Designing an antibody Fv against the ATP synthase epsilon chain

The target is the ATP synthase epsilon chain: MSALKVELVAADRKVWEGEAASVSARSIDGELGILPGHTPLLGVLVTGDVRIHTGGGTETVTIDSGFLSVDHDRVVIVADNVDAASLTSAQTA

The starting Fv, numbered sequentially along its heavy chain (HC) and light chain (LC), is: VH: QVQLVQSGAEVKKPGASVKVSCKAFGYTSTNDVSHWVRQAPGQGLEWVGWIIFLVGLTNYAQKFQGRVTMTRDTSISTAYMELSRLRSDDTAVYYCARLIAGPSLNYIWGQGTMVTVSS VL: DIQMTQSPSSVSASVGDRVTIACRASESVSSLFNWYQQRPGKAPQLLIYAASSLASGVPSRFSGSGSGTDFTLTINSLQPEDFATYYCQQLPPTPFTFGGGTKLEIK

Every structure and outcome here is a computed prediction, untested by experiment.

Does HC Leu54Ile + LC Leu32Val make a better or a worse binder? A worse one, by prediction, so the start remains our baseline. HC residue 54 keeps target Ala11 and Val78 but trades Val9 for Asp12, while LC Val32 settles against target Asp29. Branching nearer the backbone may suit the hydrophobic patch around target Val9 less well, though either edit could be responsible.

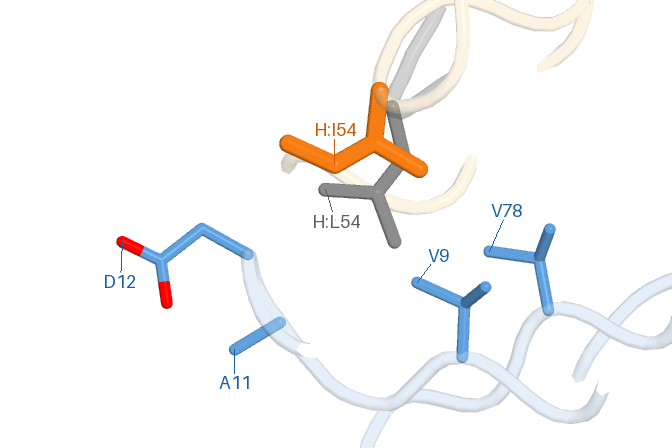
HC Leu54Ile beside target Val9, Ala11, Asp12 and Val78, with the old side chain gray, the new orange and target residues blue. Each close-up shows one of several predicted models, with close polar atoms joined by dashes; some don't hold up in repeat predictions, and the text doesn't count them.

What would you expect HC Leu57Pro + HC Leu99Phe + HC Ala101Gly to do to binding? They are predicted to weaken it greatly. In the baseline, HC Leu57 touches target Val76, while HC Leu99 and Ala101 both meet target Phe67. The variant cannot be placed reliably, so backbone strain from proline, crowding by phenylalanine and a gap left by glycine are only possibilities.

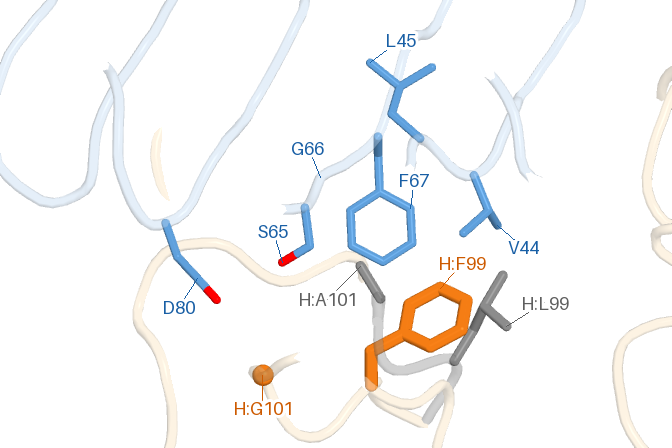
HC Leu99Phe + HC Ala101Gly near target Val44, Gly66 and Phe67.

If we make LC Thr94Trp, do we lose affinity? No, we are predicted to gain it, and this becomes the baseline. The threonine in CDR-L3 only grazes target Pro40, whereas tryptophan lies against Pro40, Leu41 and Asp71. Its broad ring plausibly buries surface that the short side chain cannot reach.

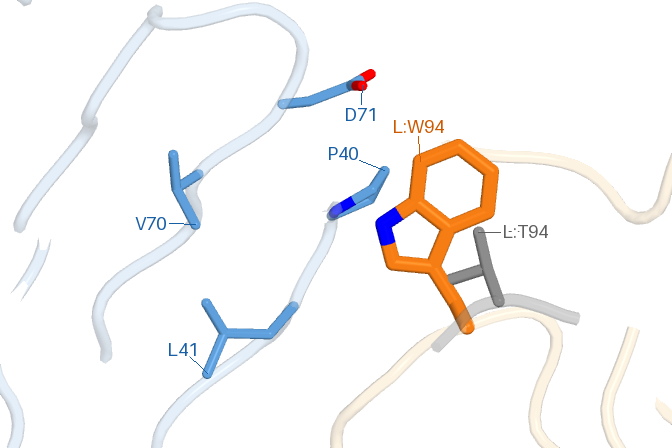
LC Thr94Trp beside target Pro40, Leu41, Val70 and Asp71.

Is the binder better or worse with HC Ala101Leu + LC Pro92Lys + LC Trp94Gly? Far worse, as modelled. HC Leu101 touches the same residues as the alanine, but LC Lys92 gives up proline's contact with target Leu41 and its backbone hydrogen bond with Leu42. LC Gly94 keeps none of the tryptophan's contacts, and LC Phe96 leaves target Leu42. A loosened CDR-L3 is the likely cost.

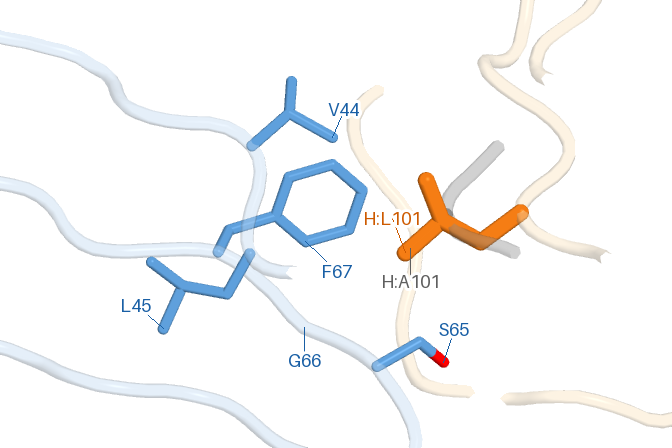
HC Ala101Leu near target Ser65, Gly66 and Phe67.

What, if anything, should HC Ile52Leu + HC Leu57Lys do to binding strength? It is expected to fall sharply. The original CDR-H2 residues rest on target Val78 and Val76. The variant sits differently, with HC Leu52 on target Gly66 and HC Lys57 in a salt bridge with target Asp80. That charge pair apparently cannot replace the original hydrophobic fit.

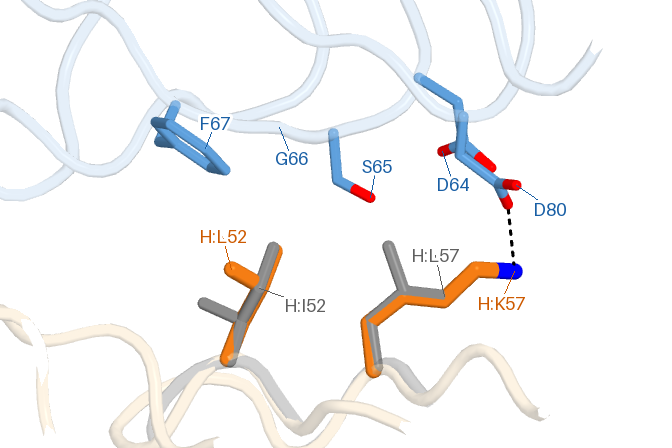
HC Ile52Leu + HC Leu57Lys near target Gly66, Phe67 and Asp80, with the old binder laid onto the new pose.

Does HC Leu57Lys + LC Trp94Asp cost us affinity? Yes, predicted affinity falls steeply, and no dependable pose emerges. Charges replace the side chains that cover target Val76, Pro40 and Leu41. The new aspartate might also repel target Asp71, but that is conjecture.

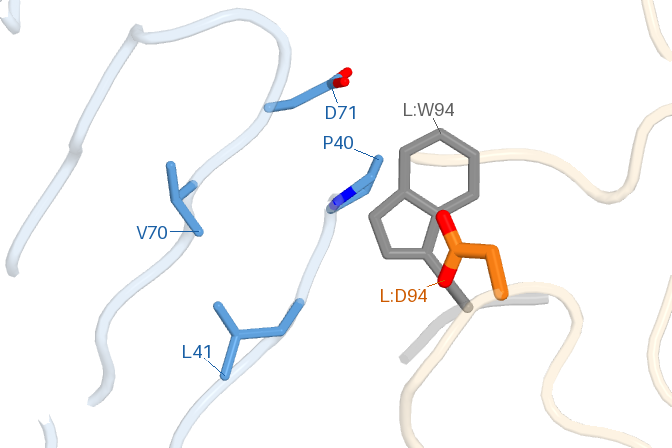
LC Trp94Asp, laid onto the baseline pose, near target Pro40, Leu41 and Asp71.

Would you judge HC Trp50Asn + LC Ser31Gln better or worse? Much worse, by prediction. HC Asn50 scarcely reaches target Leu42, which the tryptophan covers. LC Gln31 keeps the backbone hydrogen bond to target Asp29 but loses the one from serine's side chain, perhaps because glutamine is too long. Either loss could matter.

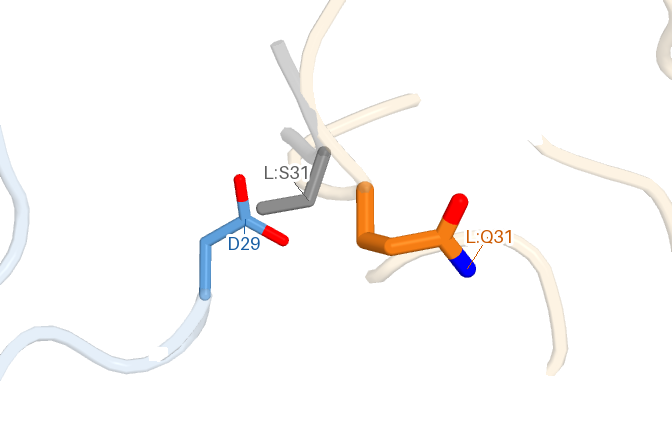
LC Ser31Gln beside target Asp29.

How should binding respond to HC Gly102Ala + LC Phe96Tyr? It is computed to weaken greatly. HC residue 102 hardly meets the target in either form. LC Tyr96 draws back from target Leu42, and LC Trp94 loses target Asp71. The added hydroxyl may suit this nonpolar spot poorly, or CDR-H3 may need glycine's flexibility.

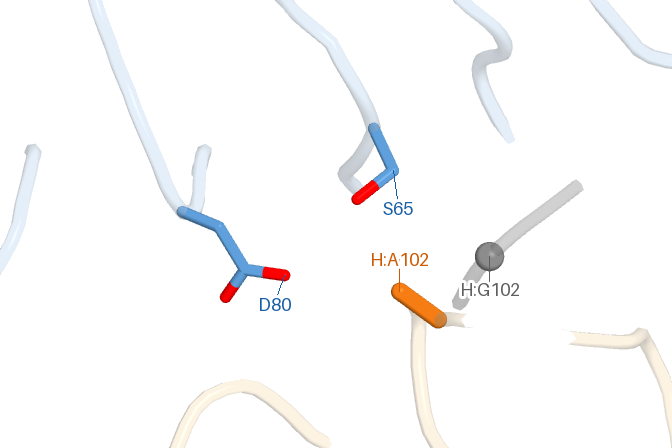
HC Gly102Ala near target Ser65 and Asp80.

If we make HC Ala101Gln + LC Trp94Arg, does affinity drop? Yes, the predicted drop is large. With no trustworthy pose, we can only reason from the baseline: a long polar chain may not fit where alanine meets target Ser65, Gly66 and Phe67, and arginine may be a poor substitute for the ring on target Pro40 and Leu41, even with Asp71 nearby.

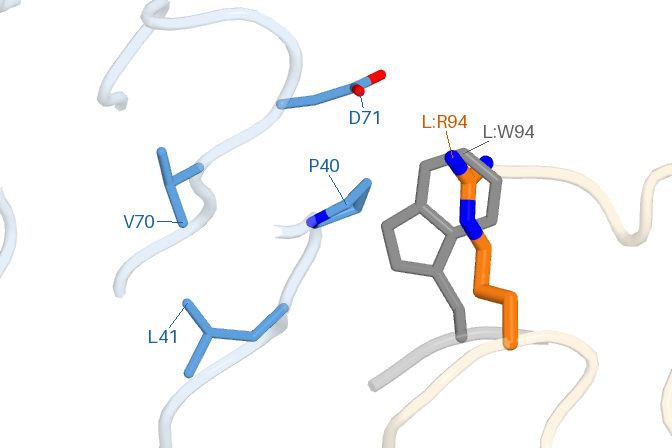
LC Trp94Arg, laid onto the baseline pose, near target Pro40, Leu41 and Asp71.

Does HC Val33Thr + HC Leu99Ile give a better or a worse binder? A far worse one, by prediction. Both positions still touch target Phe67, and HC Thr33 keeps target Leu42, so the contacts do not explain it. A buried hydroxyl or a shifted branch may fit this nonpolar surface badly.

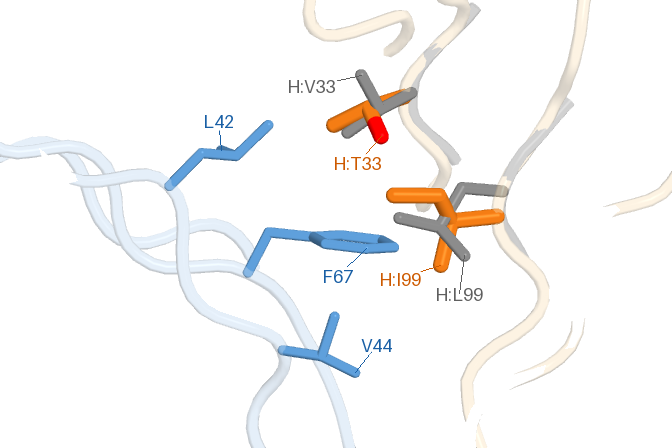
HC Val33Thr + HC Leu99Ile beside target Leu42, Val44 and Phe67.

What do you expect HC Ser29Trp + HC Trp50Thr + LC Phe96Leu to do? Probably nothing: predicted binding is comparable, and the baseline stays. HC Thr50 and LC Leu96 both let go of target Leu42, while HC Trp29 reaches target Ala11 and HC Asn31 gains a hydrogen bond to the backbone of target Val78. Gains and losses may cancel, and neither original aromatic ring appears indispensable.

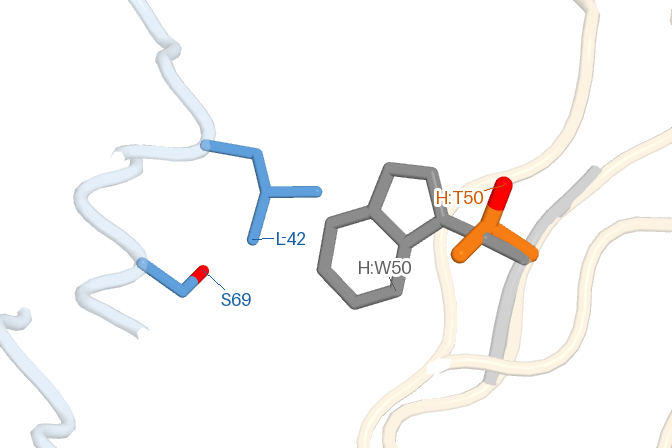
HC Trp50Thr near target Leu42 and Ser69.

Do we lose affinity with HC Ile52Pro + HC Gly102Ala + LC Leu32Ile? Yes, modelled affinity falls a long way, and the pose becomes uncertain. In the baseline, HC Ile52 rests on target Val78, while HC Gly102 only brushes target Val46 and Ser65, and LC Leu32 skims target Ile28, Asp29 and Val44. Proline may distort CDR-H2, but we cannot separate the three edits.

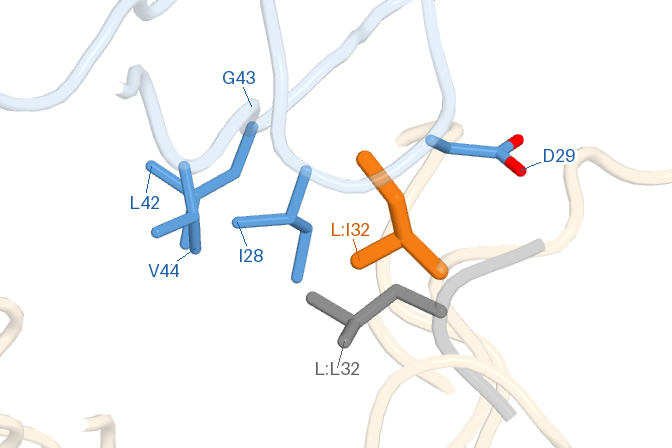
LC Leu32Ile near target Ile28, Asp29 and Val44.

Does HC Asn31Ile + LC Phe96Leu leave us with a better or a worse binder? A better one, as computed, and both edits enter the baseline. In CDR-H1, HC Ile31 gives up asparagine's hydrogen bond to the backbone of target Ser65, keeps Phe67 and Asp80, and adds Val78 and Ala79. LC Leu96 again loses target Leu42, while HC Leu105 gains target Ile28. The isoleucine's wider nonpolar contact is a plausible explanation, though no variant isolates it.

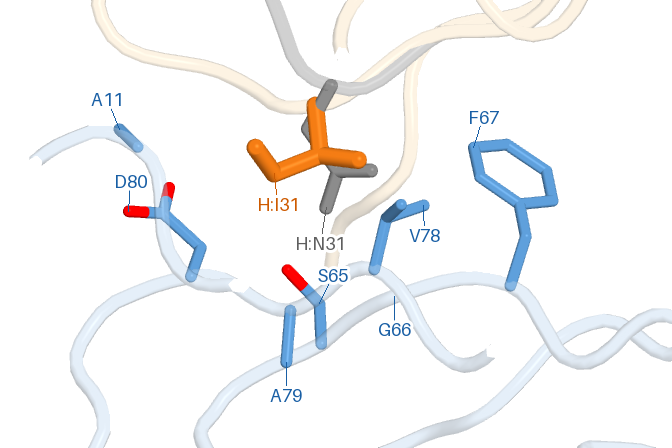
HC Asn31Ile beside target Ser65, Phe67, Val78, Ala79 and Asp80.

What should HC Asp32Ser + LC Pro93Ala + LC Leu96Phe do to binding? They are expected to strengthen it, and all three join the baseline. The restored LC Phe96 covers target Leu42 again, while HC Ser32 and LC Ala93 hardly touch the target. Hydrogen bonds also appear from HC Asn59 to target Asp71, from the LC Leu32 backbone to target Asp29, and between the backbones of LC Pro92 and target Leu42. The loops may seat better, with no one edit clearly responsible.

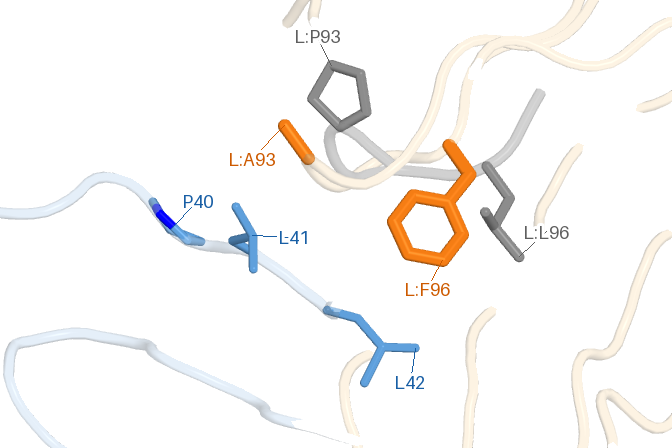
LC Pro93Ala + LC Leu96Phe near target Pro40, Leu41 and Leu42.

If we make HC Ile31Leu + HC Leu99Gly + LC Ala93Gln, do we lose affinity? Yes, predicted affinity falls sharply. HC Leu31 trades target Phe67 and Ala79 for Ala11, HC Gly99 also leaves target Phe67, and LC Gln93 stays at the margin. Although HC Ile52 and Pro103 move onto target Phe67, HC Ile52 and Leu54 lose target Val78, and HC Val33 loses target Leu42. The hydrophobic centre seems to rearrange into a poorer fit.

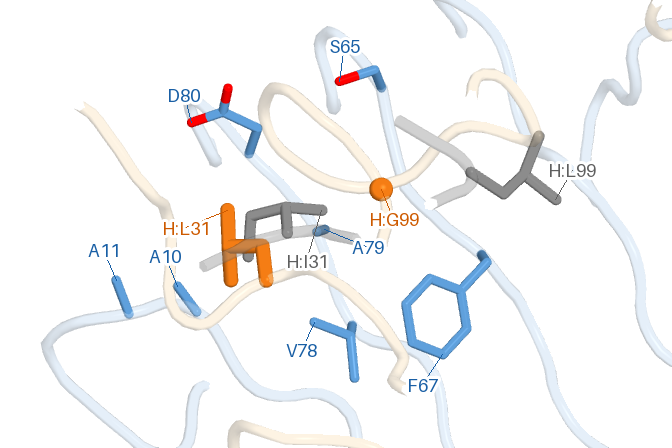
HC Ile31Leu + HC Leu99Gly near target Ala11, Phe67, Val78 and Asp80.

The best design, predicted to bind far better than the start, carries HC Asn31Ile + HC Asp32Ser + LC Pro93Ala + LC Thr94Trp: VH: QVQLVQSGAEVKKPGASVKVSCKAFGYTSTISVSHWVRQAPGQGLEWVGWIIFLVGLTNYAQKFQGRVTMTRDTSISTAYMELSRLRSDDTAVYYCARLIAGPSLNYIWGQGTMVTVSS VL: DIQMTQSPSSVSASVGDRVTIACRASESVSSLFNWYQQRPGKAPQLLIYAASSLASGVPSRFSGSGSGTDFTLTINSLQPEDFATYYCQQLPAWPFTFGGGTKLEIK

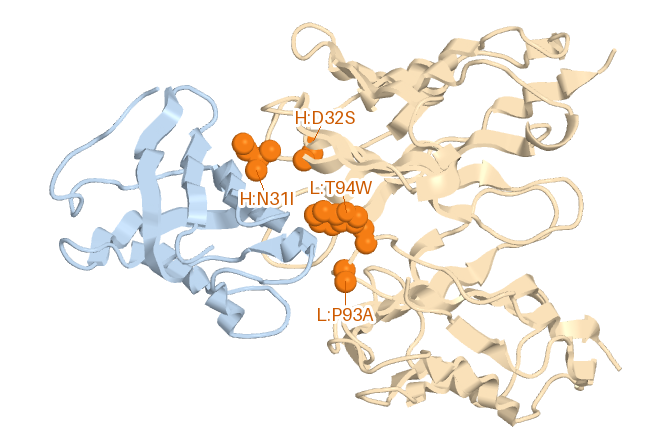
The final complex, with the target pale blue, the binder pale orange and side chains that differ from the start as orange spheres.

So what does this target want from a binder? The predictions favor closely fitted nonpolar side chains over its strands: HC Ile31, Val33, Leu99 and a small Ala101 around target Phe67, and HC Ile52, Leu54, Val55 and Leu57 across target Val9, Val76 and Val78. They favor tryptophan at LC 94, over target Pro40 and Leu41, the only gain traced to a single edit. HC Trp50 and LC Phe96 cover target Leu42, though other edits can apparently offset their loss. Hydrogen bonds from LC Ser31 to target Asp29, HC Asn59 to target Asp71 and the LC Pro92 backbone to target Leu42 complete the fit.

With the caution that these edits came in groups, the predictions argue against charges at HC 57, LC 92 and LC 94, proline at HC 52 or 57, glycine in place of a contacting side chain, and anything larger at HC 101 or 102. Even an added hydroxyl or a swap between leucine and isoleucine should not be assumed harmless on this surface.